# Designing a minibinder against GreA

How can one small protein fit a surface that is part oily and part charged? This site on the transcription elongation factor GreA, from Candidatus Paceibacterota, sets hydrophobic strands beside a loop rich in serines and acidic residues. Covering the strands releases water, while covering the loop takes away water whose hydrogen bonds need replacing.

Target sequence: MIKKRIKIPKPDKIPLSQESIEEKQAELNRLVMLRKEVMKRLIIAREMGDLSENGAYSAAKFELGGIGRQMRQLKYILTNAYVPEVSKEQTAGFGKKITIKNKKTTLVFTLVGQYESDVSENKFSLESPIGQAVIGKKIGDEVVVVSPKGKIYYTIESVF

Starting binder, 69 residues: SSSSSSSSEEERLLELIFLYSPDMSPGKYALLKAVIRGRGSIEEFEREFSGEEESILRAVRKFLAAKAQ

Folding the sequences together gives this model.
């Protein structure tokens, strides 16, 4: 007897900046065009029906699979996307640039949606451990980061 | 060694990644540190971090690409 798969609830809304929505729509459009080109290669390889087809057909079919997965993910993101209102309050939340500090270091990051994160650009997901630790906090509030070596304490220096 | 802007950039990236994923296993952190500091295997990094959060993978790849220039 096969166990019934338990369906995990997905978020109803995905926060994205307007710029991110535009970027993702452009990528989806690019993939639509790319899919058309790869389909042409697949058809040509299949119609040759001989030795050259082994590599070309398999490569095209594999590439189509990857494109399909990427397109489904982008459609899911765009269908569930919304643009949050960025509060004027000096409180950590979506779109806010946050500076945290301790005796050794000062770190700056921007809170973004889960599909916008880029650690190298200091863009941290609201759903990351640090994102969750700072949400709703203000200048002077304590932020605790828990690691295998213990707790590290920061103070919020600014919220923009 | 004496501090340099390259060494400072390494430490800042490591702090950002730590802040982003503070519960990463010690073994993964050790590999990450080695790779960022130019002593680790890029192939082992790609293998060990496959399936990890794309934000971390992207950050390390960007750093290594910039360092190679």
């Amino acid at each position: 007897m096969i166990k019934k798969r338990i369906k995990i609830p997905k978020p109803d809304k995905i926060p994205l900046s307007q710029e991110s929505i535009e970027e993702k729509q452009a990528e989806l459009n690019r993939l639509v065009m790319l899919r058309k080109e790869v389909m042409k290669r697949l058809i040509i390889a299949r119609e040759m029906g001989d030795l050259s087809e082994n590599g070309a057909y398999s490569a095209a079919k594999f590439e189509l699979g990857g494109i399909g997965r990427q397109m489904r993910q982008l459609k899911y993101i765009l269908t569930n996307a919304y643009v949050p209102e960025v509060s004027k309050e000096q409180t950590a939340g979506f779109g806010k640039k946050i500076t945290i500090k301790n005796k050794k270091t000062t770190l700056v990051f921007t809170l973004v949606g889960q599909y916008e994160s880029d650690v190298s650009e200091n863009k941290f997901s609201l759903e990351s451990p640090i994102g969750q630790a700072v949400i709703g906090k203000k200048i002077g509030d304590e932020v605790v980061v828990v690691s295998p070596k213990g707790k590290i304490y920061y103070t919020i220096e600014s919220v923009f | 060694s004496s501090s340099s802007s390259s060494s400072s950039e390494e430490e800042r990236l490591l702090e950002l990644i730590f802040l982003y994923s503070p519960d990463m296993s010690p073994g993964k952190y050790a590999l990450l540190k080695a790779v960022i500091r130019g002593r680790g295997s890029i192939e082992e990094f790609e293998r060990e971090f496959s399936g990890e959060e794309e934000s971390i993978l992207r950050a390390v790849r960007k750093f290594l690409a910039a360092k190679a220039q």

All structures and binding outcomes here are computed, and none is measured. Each trial alters the incumbent, the best design so far, and changes always refer to the binder.

## Trial 1

What does Y20F do? Binder Tyr20, in helix 1, hydrogen-bonds to target Ser117 and rests against Val119, Phe124, Ser125 and Ser128.

Prediction: Binding is greatly improved, and Y20F enters the incumbent. The binder shifts, settling Phe20 against target Ser117, Asp118, Val119 and Phe124. Removing the hydroxyl may let the ring sit better, outweighing the lost hydrogen bond.

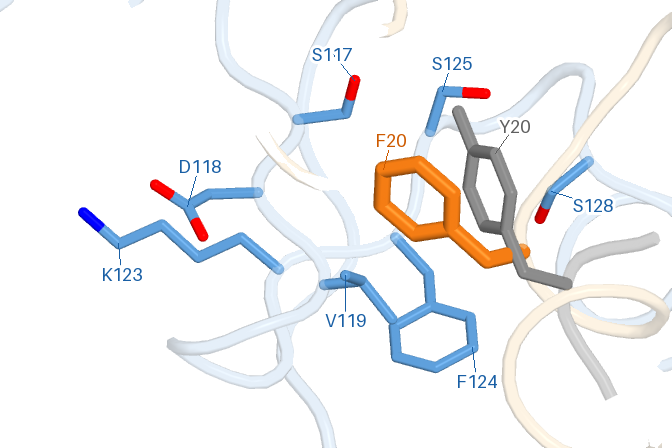
Y20F near Ser117, Val119 and Phe124, with the old side chain gray, the new one orange and target residues blue. Only one of the repeated predictions is pictured each time, with dashes for its possible hydrogen bonds; only those that persist from model to model count as bonds in the text.

## Trial 2

How does L19A + S21R + A59M fare? Binder Leu19 contacts target Ile130 and Val145, with a backbone hydrogen bond to Ile130. Ser21 grazes target Pro129, and Ala59 grazes Val119 and Ser120.

Prediction: Binding is sharply reduced, so the incumbent stays. In a shifted pose, Ala19 meets target Phe124, Arg21 finds no stable partner, and Met59 lies against Val119 and Ser120. Lost hydrophobic bulk at 19 is a plausible but unisolated cause.

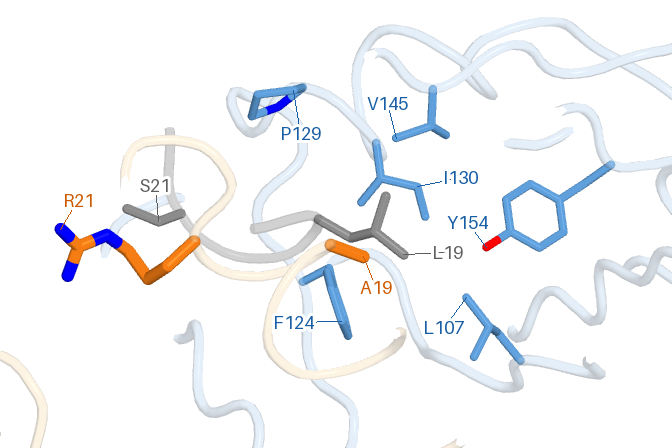
L19A and S21R near target Phe124, Pro129, Ile130 and Val145.

## Trial 3

What follows from E15K + F20Y + I56M? Binder Glu15 lies against target Ile152, Phe20 covers the Val119 and Phe124 patch, and Ile56 brushes Val119.

Prediction: The set is dropped, with binding reduced. The pose moves and Tyr20 regains its bond to target Ser117, while Lys15 and Met56 make only glancing contact. Trial 1 suggests the restored hydroxyl contributes.

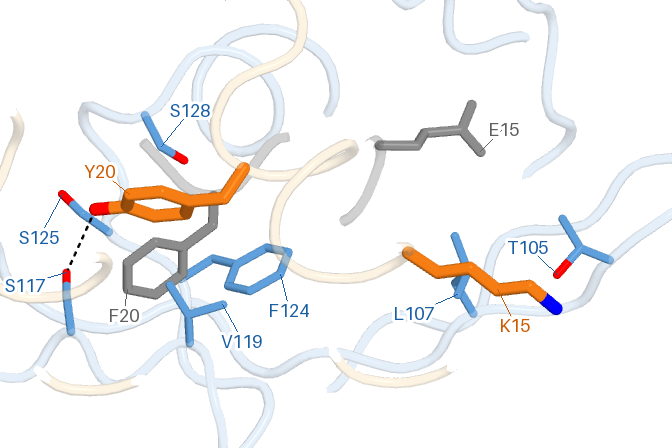
F20Y and E15K near target Thr105, Leu107, Ser117 and Phe124.

## Trial 4

What about E11Y + F18W + F20V? In helix 1, Glu11 forms a salt bridge with target Lys149, Phe18 rests on Val146, Ser147 and Pro148, and Phe20 spans the loop and Phe124.

Prediction: Binding is much reduced, and none is kept. Trp18 adds a hydrogen bond to the target's Val146 backbone, but the salt bridge goes and Val20 reaches only Phe124. Valine is probably too short, though the changes are not separated.

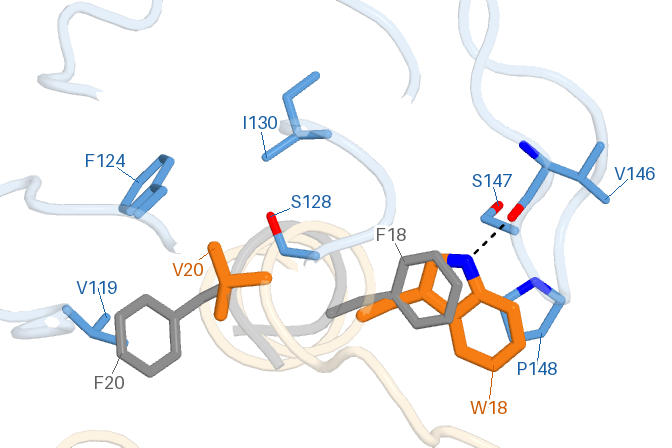
F20V and F18W near target Phe124, Val146, Ser147 and Pro148.

## Trial 5

Does D23K matter? Asp23 sits in the binder loop after helix 1, without a lasting target contact.

Prediction: Binding is strongly reduced, so Asp23 stays. Lys23 has no partner either, while binder Pro22 leaves target Glu127 and binder Tyr29 leaves Pro148. Direct contacts at 23 do not explain this; the aspartate may help shape its loop.

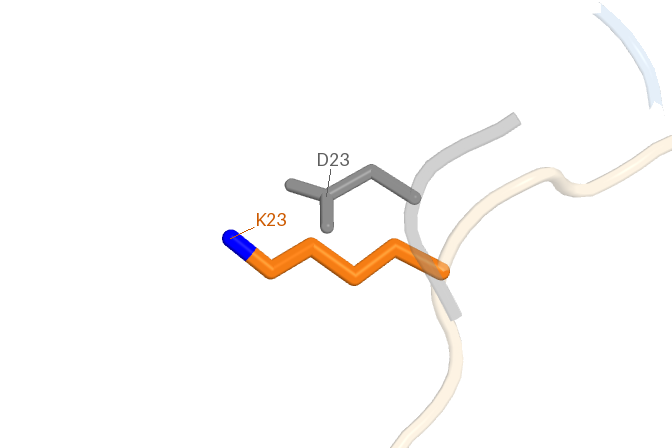
D23K, with no target residue close enough to draw.

## Trial 6

What happens with L19I? Binder Leu19 lies against target Ile130 and Val145.

Prediction: Binding is essentially unchanged, and the incumbent holds. Ile19 also reaches target Leu107, Phe124 and Tyr154, but the pose shifts and binder Glu11 loses its salt bridge. Either isomer seems to suit this hydrophobic patch.

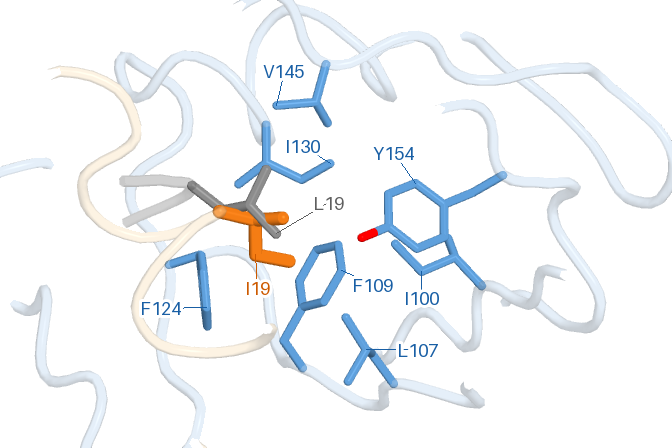
L19I among target Leu107, Phe124, Ile130, Val145 and Tyr154.

## Trial 7

What is the effect of R58F? Binder Arg58, in helix 4, forms a salt bridge with target Asp118.

Prediction: Binding is greatly reduced, and Arg58 remains. Phe58 lies against target Ser120 but cannot pair with a carboxylate, which likely accounts for the loss.

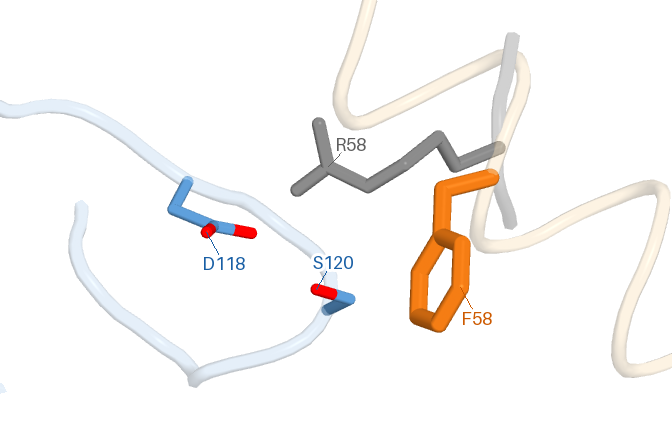
R58F beside target Asp118 and Ser120.

## Trial 8

How does S55A fare? Binder Ser55, also in helix 4, touches target Asp118 and hydrogen-bonds to the Val119 backbone.

Prediction: The change is rejected, with binding sharply reduced. Ala55 only brushes target Val119, and some helix 1 contacts also disappear. The serine hydroxyl appears to anchor the binder on this loop.

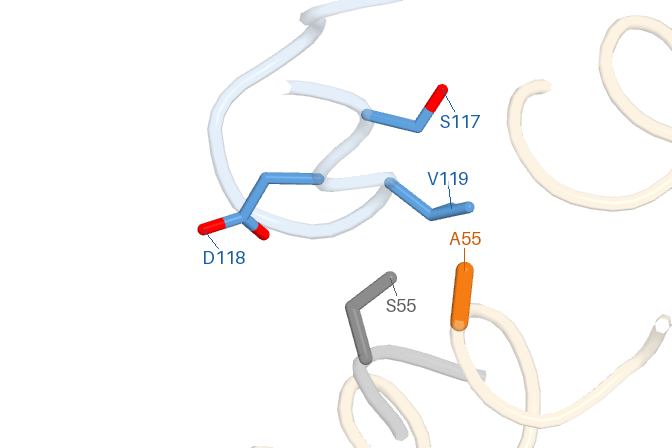
S55A beside target Ser117, Asp118 and Val119.

## Trial 9

What does E15I + S21N + K62R do? Binder Glu15 contacts target Ile152 and Ser21 grazes Pro129. Lys62, in helix 4, has no persistent partner in the incumbent.

Prediction: Binding is improved, and all three changes carry forward. Ile15 rests on target Thr105 and Leu107, while Asn21 makes no stable contact. Arg62 forms a salt bridge with target Glu121 and a hydrogen bond to the Ser120 backbone. Both hydrophobic cover and charge pairing could help, but neither is tested alone.

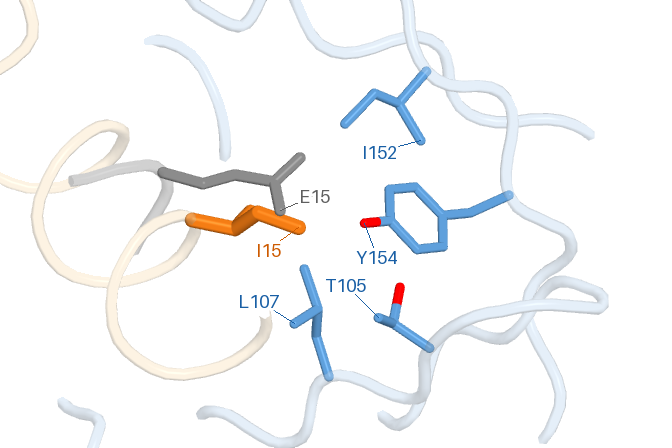
E15I near target Thr105, Leu107, Ile152 and Tyr154.

## Trial 10

What comes of P22D? Pro22, in the binder loop after helix 1, lightly touches target Pro129.

Prediction: Binding is reduced, so proline stays. Asp22 lies against target Pro129, and binder Ile15 loses Leu107. A charge beside a nonpolar ring, or a looser loop, may be responsible.

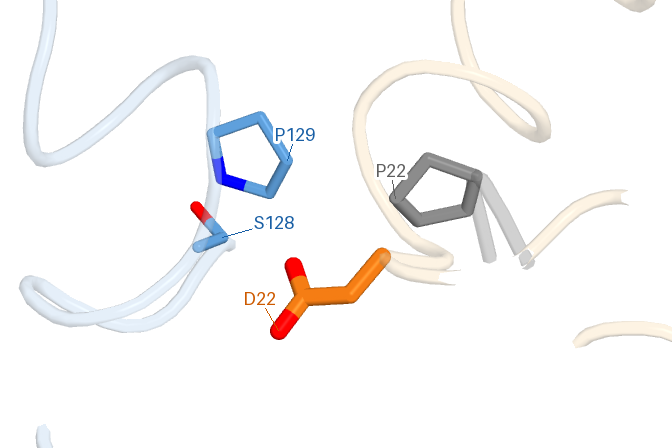
P22D beside target Ser128 and Pro129.

## Trial 11

How about L16T + E53L + L57V? Binder Leu16, in helix 1, contacts target Leu107 and Phe124. Glu53 and Leu57 have no regular target contact.

Prediction: Binding is heavily reduced, leaving the incumbent in place. Thr16 retains only Phe124, binder Ile15 also loses Leu107, and Leu53 and Val57 gain no partner. Uncovering target Leu107 may be costly, although effects within the binder remain possible.

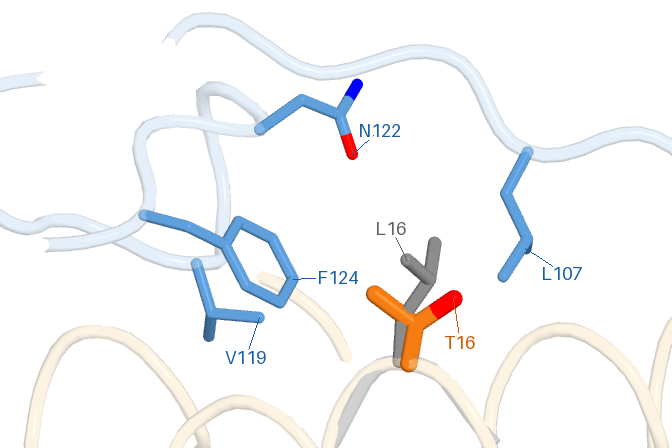
L16T near target Leu107 and Phe124.

## Trial 12

What results from S8D + E11Q + L16R? Binder Ser8 and Glu11 skim target Lys104 and Thr105 respectively, and Leu16 bridges Leu107 and Phe124.

Prediction: Binding is greatly reduced, and the set is discarded. Asp8 and Gln11 make no lasting contact. Arg16 touches target Val119 and Phe124 and hydrogen-bonds to Asn122, but leaves Leu107. Charge may suit this oily spot poorly, though the other changes could contribute.

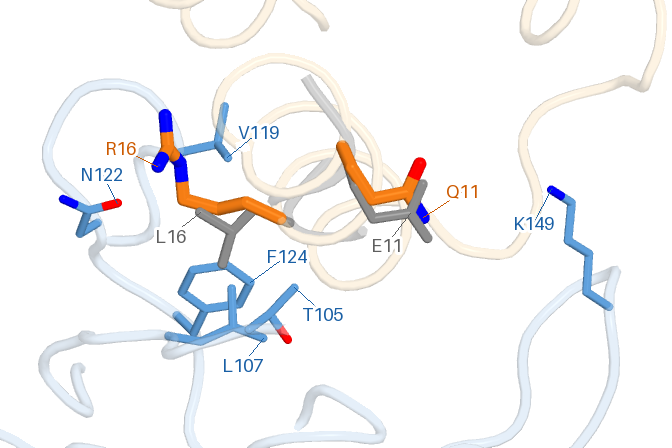
L16R and E11Q near target Thr105, Leu107, Asn122 and Phe124.

## Trial 13

What does F20M + S55A + A59G do? All three binder residues meet the target loop: Phe20 at Ser117 through Val119, Ser55 at Asp118 and Val119, and Ala59 at Ser120.

Prediction: Binding is severely reduced, and the incumbent stands. The model cannot place this binder reliably, so new contacts are unknown. S55A, costly alone in trial 8, is a likely contributor.

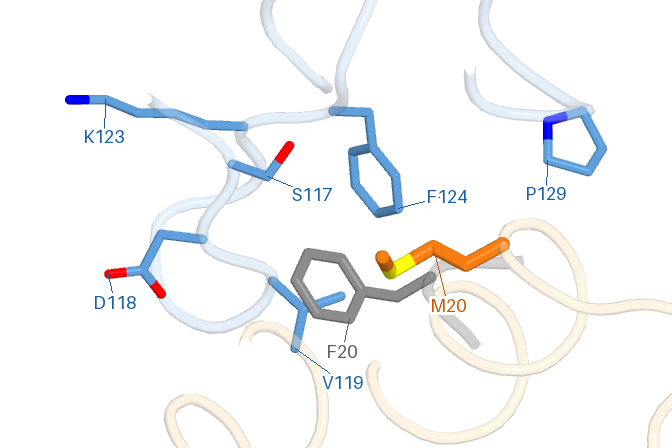
F20M near target Ser117, Asp118, Val119 and Phe124.

## Trial 14

How does E11V + L16F + Y29D fare? Binder Glu11 skims target Thr105, Leu16 contacts Leu107 and Phe124, and Tyr29, in helix 2, rests on Pro148.

Prediction: Binding is reduced, and nothing carries forward. Val11 still skims Thr105, Phe16 adds target Phe109 and Asn122, and Asp29 loses Pro148. Losing the ring against proline may outweigh any gain at 16, or Phe16 may itself fit poorly.

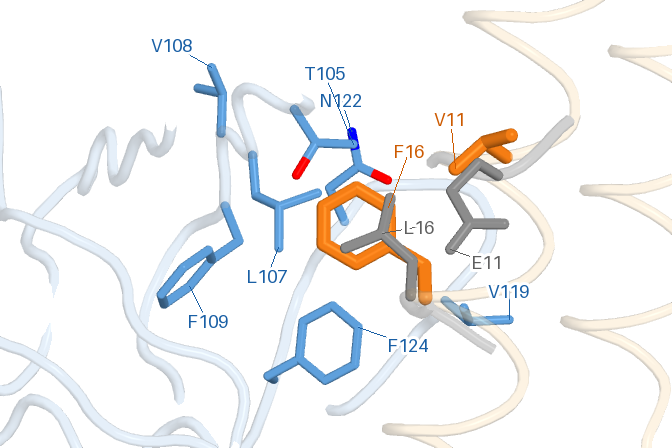
L16F and E11V near target Thr105, Leu107, Phe109 and Phe124.

## Trial 15

What follows from L16Y + F18N + S55N? Binder Leu16 meets target Leu107 and Phe124, Phe18 covers Ser147 and Pro148, and Ser55 bonds to the Val119 backbone.

Prediction: The incumbent stays, as binding is much reduced. Tyr16 and Asn55 hydrogen-bond to the target backbone at Val108 and Ser117 respectively, and Asn18 keeps only Pro148. These bonds perhaps cannot replace the ring at 18 and the Val119 anchor.

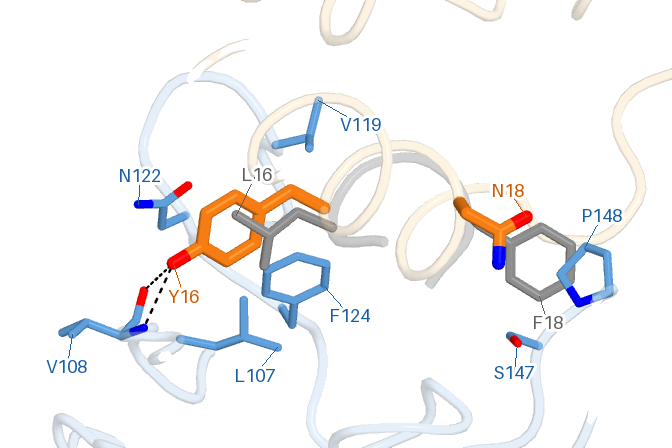
L16Y and F18N near target Val108, Phe124, Ser147 and Pro148.

## Trial 16

Does S1G matter? Ser1, at the binder's N-terminus, has no stable target contact.

Prediction: Binding is about unchanged, and serine is retained. Gly1 also lacks a partner, as expected for a position outside the interface.

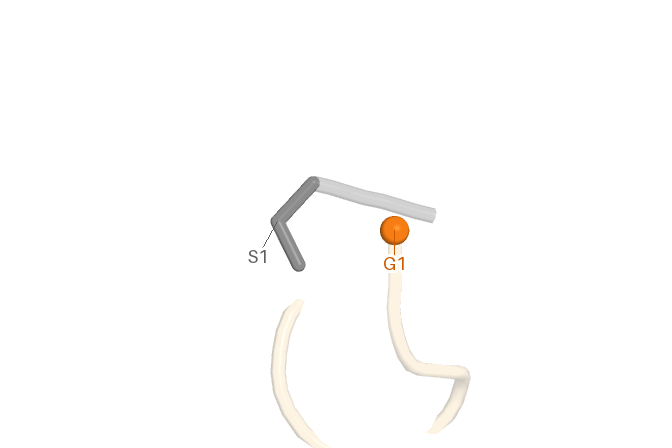
S1G, with the old binder overlaid on the new pose and no target residue close enough to draw.

## Trial 17

What does S8E do? Binder Ser8, in helix 1, grazes target Lys104.

Prediction: Binding is effectively unchanged, so the incumbent remains. Glu8 also just grazes Lys104, forming no salt bridge. Water probably competes well for these charges at the rim.

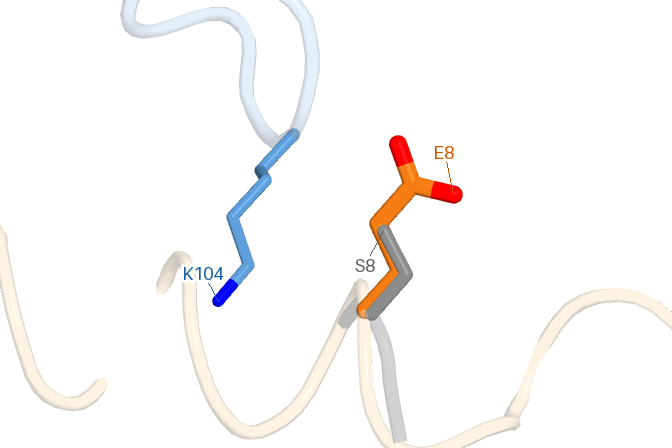
S8E near target Lys104.

## The resulting design

The best design is that of trial 9, carrying E15I + Y20F + S21N + K62R. Its predicted binding is greatly improved over the start, and its interface is modelled with confidence.

Final sequence: SSSSSSSSEEERLLILIFLFNPDMSPGKYALLKAVIRGRGSIEEFEREFSGEEESILRAVRRFLAAKAQ

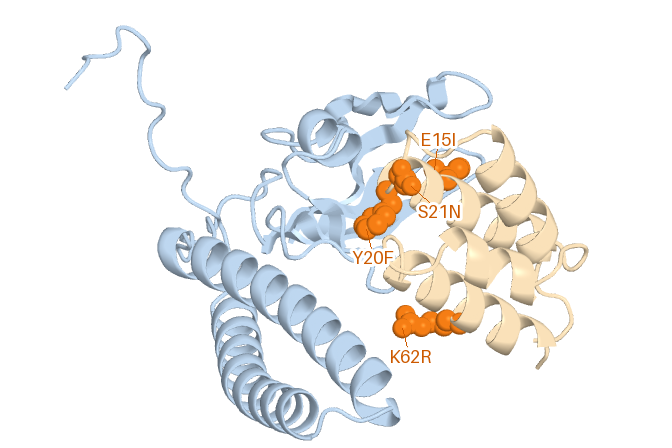
The final complex, with the target pale blue, the binder pale orange and side chains that differ from the start as orange spheres.

## What this target wants

The predictions favor a hydrophobic face on binder helix 1. Phenylalanine at 20, against target Val119 and Phe124, has the clearest support, and leucine or isoleucine at 19 suits Ile130 and Val145. Ile15 and Leu16 cover target Leu107, while binder Phe18 and Tyr29 rest on Pro148, though these four are tested only in combinations. Binder Arg12 bonds to the target's Thr106 backbone but is never varied.

On helix 4, the predictions favor polar partners for the target loop: Ser55 for the Val119 backbone, Arg58 for Asp118 and, less certainly, Arg62 for Glu121.

They argue against a hydroxyl on the ring at 20, removing the hydroxyl at 55 or the charge at 58, and placing aspartate at 22 or lysine at 23. Shrinking the hydrophobic side chains of helix 1, or making them polar, also looks unfavorable, even when a new hydrogen bond appears.